# Mutating a minibinder against a Bacteroidota Mur ligase domain-containing protein

The target was a Mur ligase domain-containing protein from Bacteroidota.

Target sequence: MELGKINRVFFVGIGGIGMSALARYFAKRGQVVCGYDKTRTKLTEALEQEGILITYLDESSALPCAFLDHHEDTLIVYTPAIPKDSKILNHFRDKGFSLKKTFRSFRHH

Starting binder sequence: GEDRYEEIEEYREEFREFYRWFLREESNNGGVSDEELREFLKEFDEAFKIFEEEERELDDDYEDEEDDQ

All structures and changes in binding described here were predicted by computation rather than measured in the laboratory.

## Y19F

The Y19F mutant was predicted to bind the target more avidly than the starting design, and it became the running best. In the binder's first helix, Y19 had rested against target Y25 and formed a hydrogen bond with it. Phenylalanine, which lacks the hydroxyl, gave up the bond but kept the packing. This suggested that the nonpolar ring was the useful part, perhaps because the bond did not repay the cost of removing the hydroxyl from water.

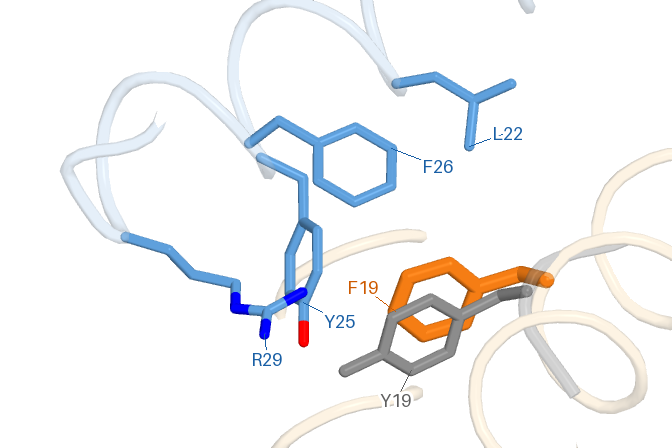
Y19F is shown near target L22, Y25, F26 and R29, with the old side chain gray, the new one orange and the target's residues blue. Here and below, any dashes link polar atoms that lie close in one sampled model; some don't hold up in repeat predictions, and the text doesn't count them.

## R4Q, F15L and E54F

With R4Q, F15L and E54F together, predicted binding worsened greatly. Binder R4 had touched target F106, and binder F15 had lain against target G18, L22 and T102. In the second helix, E54 had hydrogen-bonded to target H108 and the backbone of target K42. The mutant could not be placed reliably on the target, so its new contacts and the source of the loss were unknown.

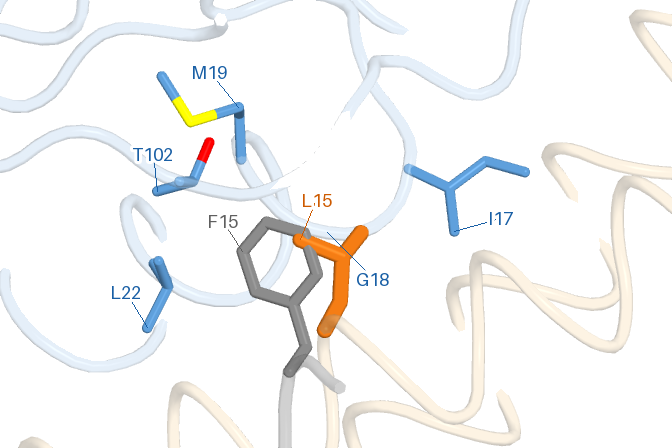
F15L is laid onto the earlier design's pose, near target I17, G18, M19, L22 and T102.

## R4L and F15Y

The R4L/F15Y mutant seemed, in the prediction, to bind more strongly than the running best, and both mutations were kept. Leucine retained the contact with target F106, offering that ring an uncharged partner. Tyrosine stayed against target G18 and L22 but no longer reached T102. Nearby, binder Y11 gained a hydrogen bond to the backbone of target F106. Either mutation could have supplied the benefit.

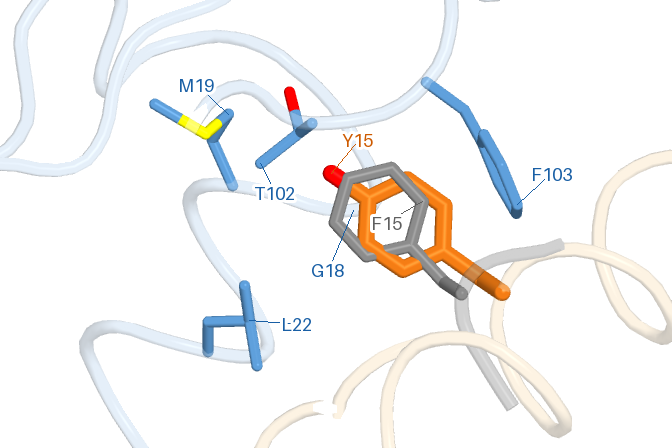
F15Y is shown with target G18, M19, L22, T102 and F103.

## L23F

Set against the running best, the L23F mutant was predicted to be an equivalent binder. Late in the first helix, L23 had touched only target Y25, whereas phenylalanine also reached target L3 and F26. The wider contact brought no evident advantage, so leucine, apparently sufficient here, was retained.

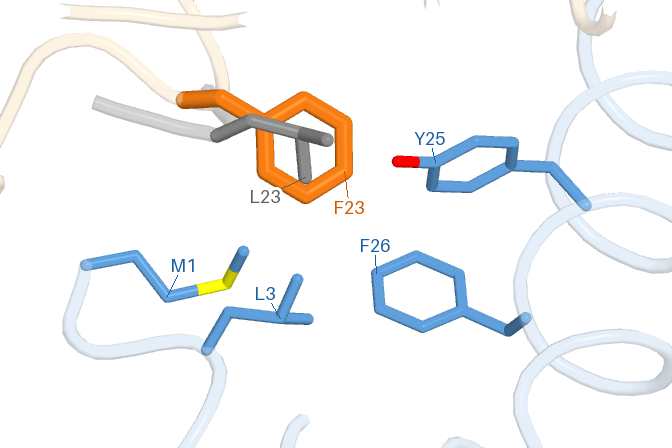
L23F is shown with target M1, L3, Y25 and F26.

## F18W, E36D and E43A

The F18W/E36D/E43A mutant was expected to bind more avidly than the running best, and all three mutations were carried forward. In the first helix, the larger ring of W18 kept target T102 and F103 and added L22. In the second, D36 preserved a salt bridge to target R29 while gaining packing and a hydrogen bond with target Y25. Binder A43 still touched target A21 and R24, but the glutamate's salt bridges to target R24 and K28 were gone. Those bridges were evidently dispensable in this combination, although no single mutation could be credited with the gain.

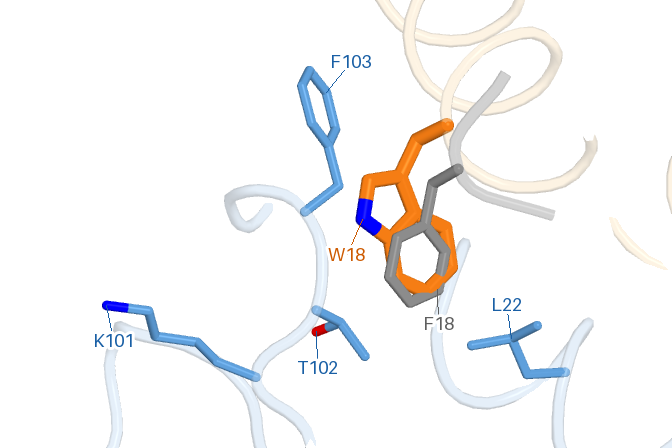
F18W is shown with target L22, K101, T102 and F103.

## F40W

The consequence of F40W was a decline in predicted binding. Both the old and new rings at this second-helix position lay against target A21 and L22. Tryptophan found no additional partner, and its bulk may have fitted less comfortably against the target helix.

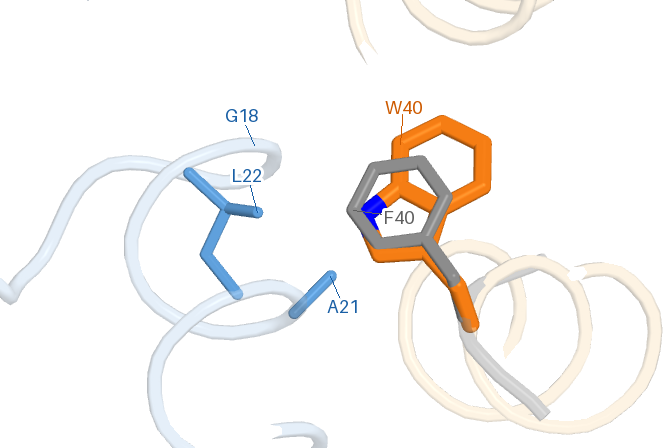
F40W is shown with target G18, A21 and L22.

## Y11L and E54L

As modelled, the Y11L/E54L mutant appeared to bind far less strongly than the running best. Binder Y11 had stretched along the target loop from F103 to F106, hydrogen-bonding to the backbone of R104 and F106. Leucine touched just those two residues and could form neither bond. Binder E54 had contacted target T41 and K42, including a hydrogen bond to the K42 backbone, whereas L54 had no stable partner. Both mutations removed polar attachments to target loops, and either might have caused the loss.

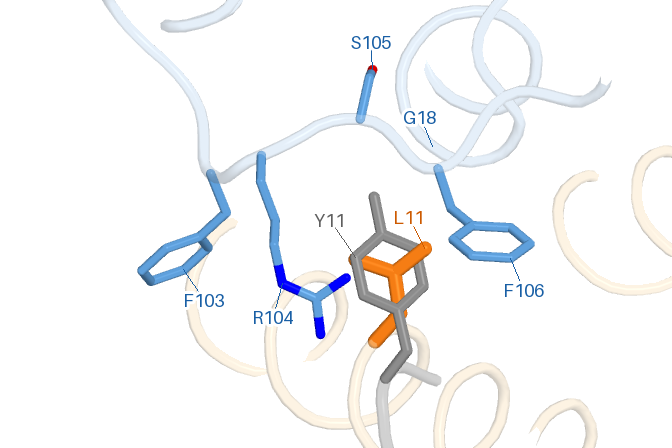
Y11L is shown with target G18 and the loop from F103 to F106.

## F19L and W21Y

Compared with the running best, the F19L/W21Y mutant was a weaker binder in the prediction. Binder F19 had packed against target L22 and Y25, but leucine only grazed L22. Binder W21 had made a marginal contact with target K100, which tyrosine did not sustain, and binder E26 lost its hold on target L3. Reduced packing at position 19 was a plausible cause, though it was not tested separately.

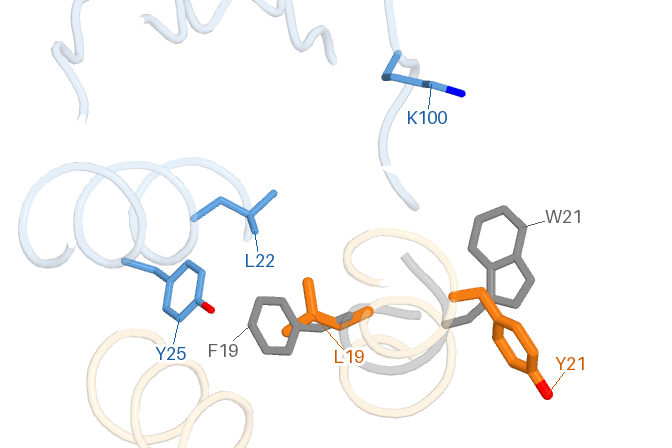
F19L and W21Y are shown with target L22, Y25 and K100.

## E7S, I8L and A47S

The E7S/I8L/A47S mutant was predicted to bind less avidly than the running best. Early in the first helix, serine lost the salt bridge from binder E7 to target R107 and most of its contact with target F106. Binder L8 touched F106, as isoleucine had. In the second helix, S47 kept alanine's contacts with target I17 and L43 and added hydrogen bonds to target S20 and R24. Those bonds apparently could not offset the changes along the first helix, where Y11 also lost contact with target F103 and R104.

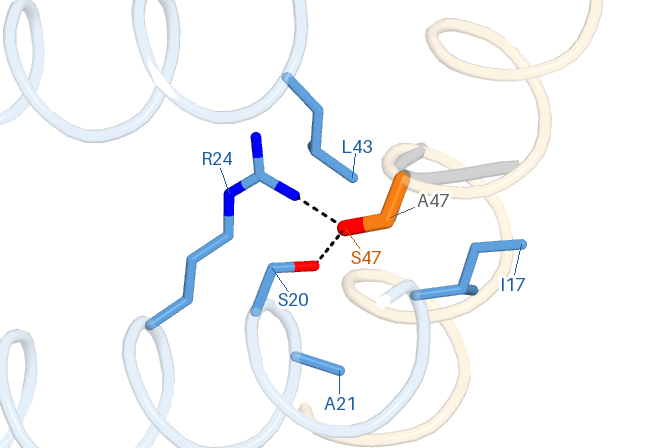
A47S is shown with target I17, S20, A21, R24 and L43.

## Y11D, L23I and F40L

When Y11D, L23I and F40L were combined, computed binding worsened sharply. Aspartate formed a salt bridge with target R104 and still touched F106, but it lacked tyrosine's broad packing and backbone hydrogen bonds. Binder position 23 traded target Y25 for L3, while binder L40 kept target A21 and L22 and added Y25. Binder L4, E7 and I8 all lost target F106, suggesting that the start of the first helix had come away from that loop.

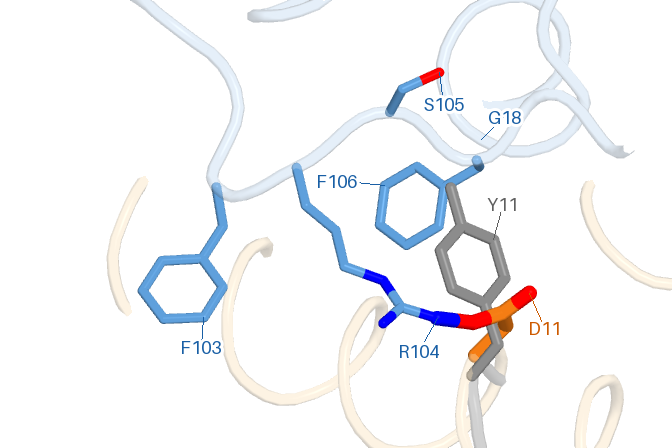
Y11D is shown with target G18 and the loop from F103 to F106.

## E26N

The E26N mutant seemed from the prediction to bind more strongly than the running best, which it replaced. Near the end of the first helix, asparagine preserved both the packing on target L3 and the backbone-to-backbone hydrogen bond with it. The glutamate's salt bridge to target K100 disappeared. No contact was added, so the contacts alone did not explain the improvement.

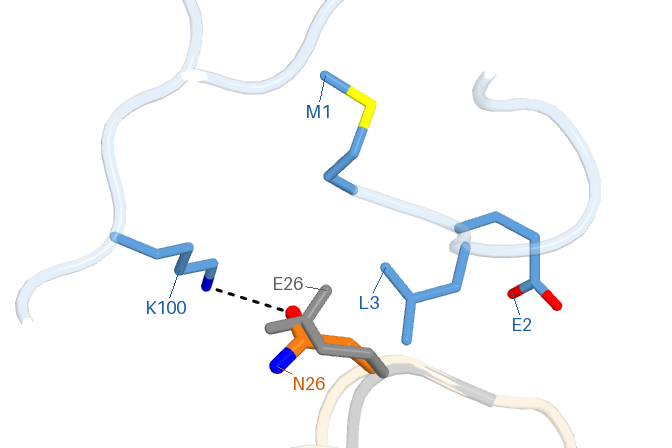
E26N is shown with target M1, E2, L3 and K100.

## A47S

The A47S mutant, set against the running best, was computed to bind about equally well and was not kept. Serine again touched target I17 and L43 and hydrogen-bonded to target S20 and R24. A hydroxyl entering an interface gives up bonds to water, so the new bonds may merely have paid for those surrendered.

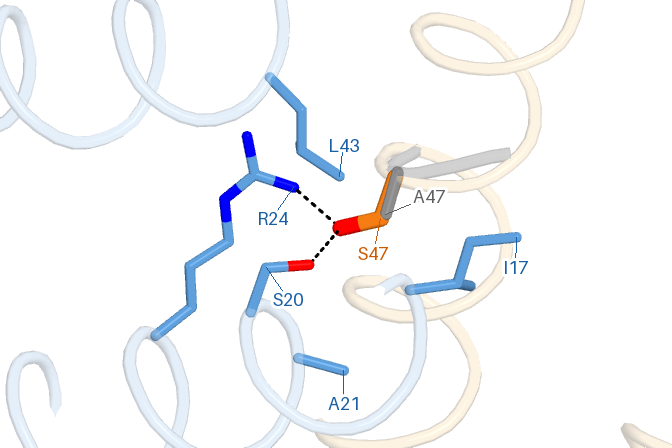
A47S is shown with target I17, S20, A21, R24 and L43.

## F51H

The F51H mutant was expected to bind less avidly than the running best. In the second helix, F51 had rested on target I17. Histidine kept that contact and also reached target F106, while binder Y11 shifted from target F103 to I17. The more polar histidine ring was probably a poorer match for these hydrophobic neighbors, even though it touched more of them.

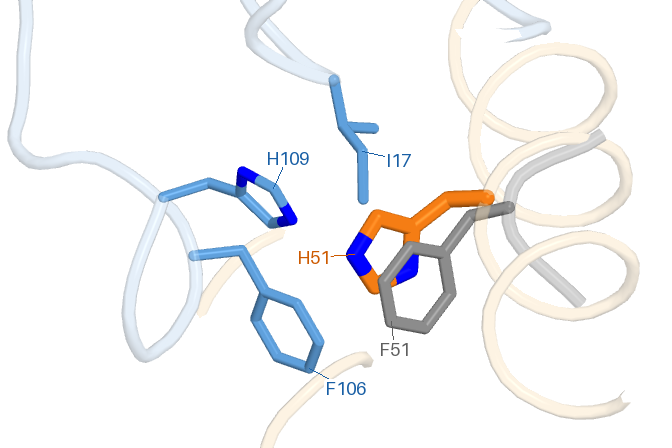
F51H is shown with target I17, F106 and H109.

## D3R

With D3R, predicted binding held steady, and the running best was unchanged. Binder D3, in the loop before the first helix, had no lasting contact with the target. Arginine only brushed target R107, and binder E7 stopped packing against that residue. The position was probably too peripheral for a charge reversal to matter.

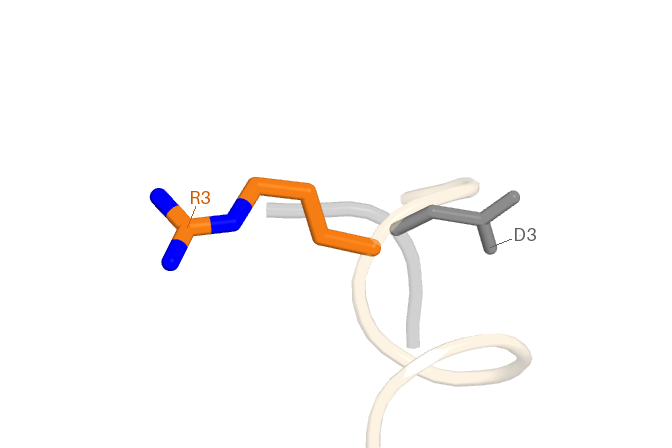
D3R is shown with no target residue near enough to be drawn.

## I8L, L41K and A47S

The I8L/L41K/A47S mutant appeared, as modelled, to bind less strongly than the running best. Binder L8 remained on target F106, binder position 41 made no stable target contact before or after, and S47 again bonded to target S20 and R24. Because A47S alone had been neutral, suspicion fell on the other two mutations, although the contacts revealed no clear defect.

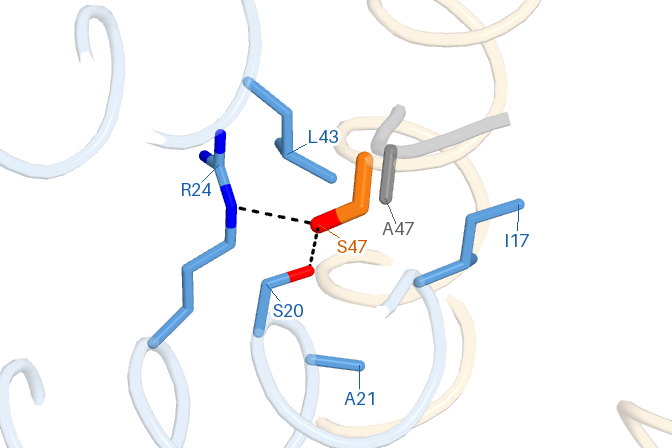
A47S is shown with target I17, S20, A21, R24 and L43.

## I8R, Y11F and F44A

Relative to the running best, the I8R/Y11F/F44A mutant was predicted to be a much weaker binder. Arginine scarcely reached target F106, on which isoleucine had packed. Binder F11 touched target I17 and F106 but lost tyrosine's hydrogen bonds to the loop backbone, and the salt bridge from binder E14 to target R104 also vanished. In the second helix, F44 had covered target I17 and G18, whereas alanine only skimmed I17 and A21. Each mutation removed something, so all three may have contributed.

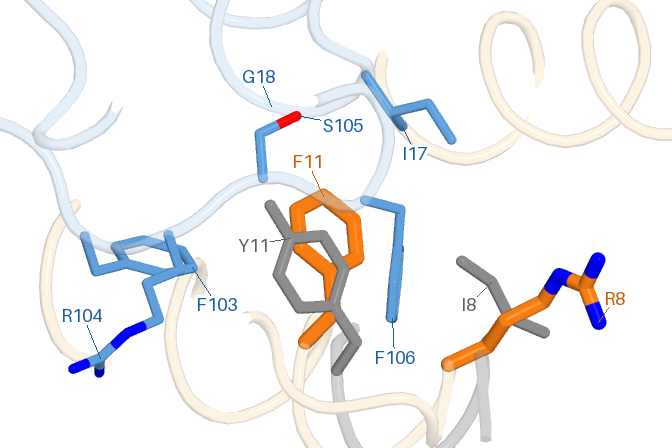
Y11F and I8R are shown with target I17, G18 and the loop from F103 to F106.

## L23E

The L23E mutant was expected to bind far less avidly than the running best. Glutamate replaced leucine's packing on target Y25 with a hydrogen bond to that residue and a salt bridge to target R29. Since phenylalanine had been tolerated here, the site appeared to favor a nonpolar side chain. The new polar bonds probably could not compensate for losing that packing and partly burying a charge.

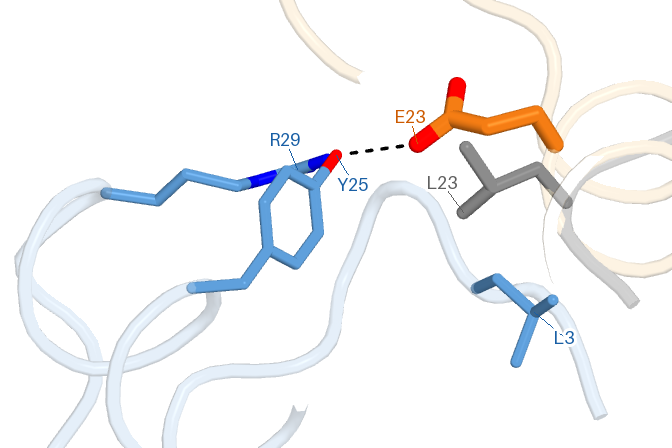
L23E is shown with target L3, Y25 and R29.

## Y15V, N26K and A47S

Together, Y15V, N26K and A47S left predicted binding about the same, and none was carried forward. Valine kept tyrosine's contact with target F103 but lost G18. Lysine preserved the packing and backbone bond with target L3, and serine made its usual bonds to target S20 and R24. Elsewhere, binder W18 and E25 gained contacts with target K100. An aromatic ring at binder position 15 was thus not essential in this combination, although gains and losses may have cancelled.

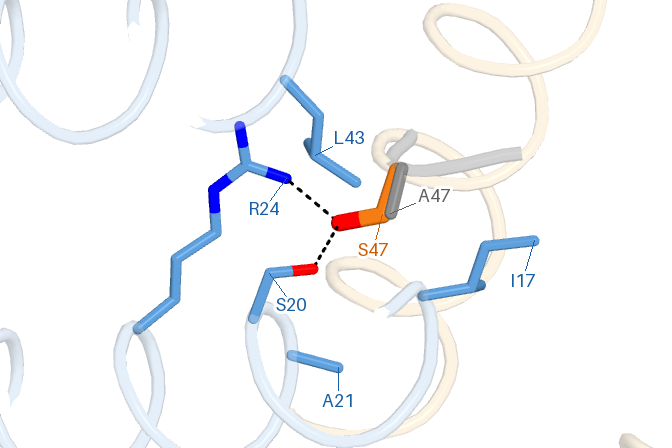
A47S is shown with target I17, S20, A21, R24 and L43.

## I8L and N26K

In the prediction, the I8L/N26K mutant seemed to bind much less strongly than the running best. Binder L8 still touched target F106, and binder K26 retained asparagine's interactions with target L3. Binder E25 gained a salt bridge to target K100, while binder F22 lost target L3. These modest changes did not account for so large a drop. Every mutant containing I8L had fared worse, hinting that isoleucine's shape mattered, but I8L was never tested alone.

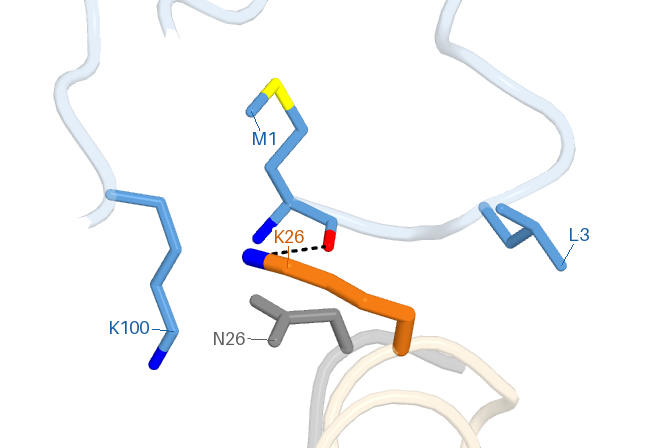
N26K is shown with target M1, L3 and K100.

## The final design and what the target favors

The best design overall was the one obtained with E26N. It carried R4L, F15Y, F18W, Y19F, E26N, E36D and E43A, and it was predicted to bind far better than the starting design, with a confidently modelled interface.

Final binder sequence: GEDLYEEIEEYREEYREWFRWFLRENSNNGGVSDEDLREFLKAFDEAFKIFEEEERELDDDYEDEEDDQ

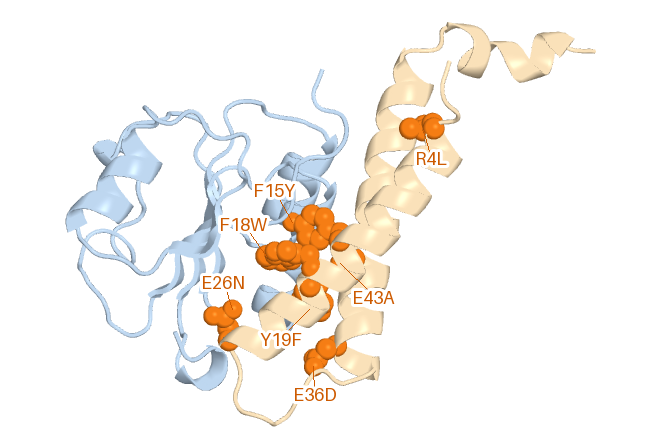
The final complex is shown with the target pale blue, the binder pale orange and the side chains that differ from the start as orange spheres.

The predictions favored a binder whose first helix held the target loop from F103 to R107. Binder Y11 supplied both a broad ring and hydrogen bonds to the loop backbone, and every mutant that replaced it fared far worse, though always with other mutations present. Around it, nonpolar L4 and I8 met target F106, while acidic E7 and E14 paired with target R107 and R104. Isoleucine was the safest choice at position 8.

Along the target helix from I17 to F26, the predictions favored hydrophobic side chains of suitable size: phenylalanine at binder positions 19, 40 and 51, and leucine or phenylalanine at 23. Binder W18 and F44 belonged to the same surface, though the evidence for them came from combined mutations. Small residues suited binder positions 43 and 47, and asparagine was preferred to glutamate at 26, beside target L3. Binder E54, next to target K42, was also best left in place.

The changes to avoid were a negative charge at binder position 23, a more polar ring at 51 and a bulkier ring at 40. Added hydrogen bonds and salt bridges did not reliably improve predicted binding, and they were a poor exchange for well-fitted nonpolar packing.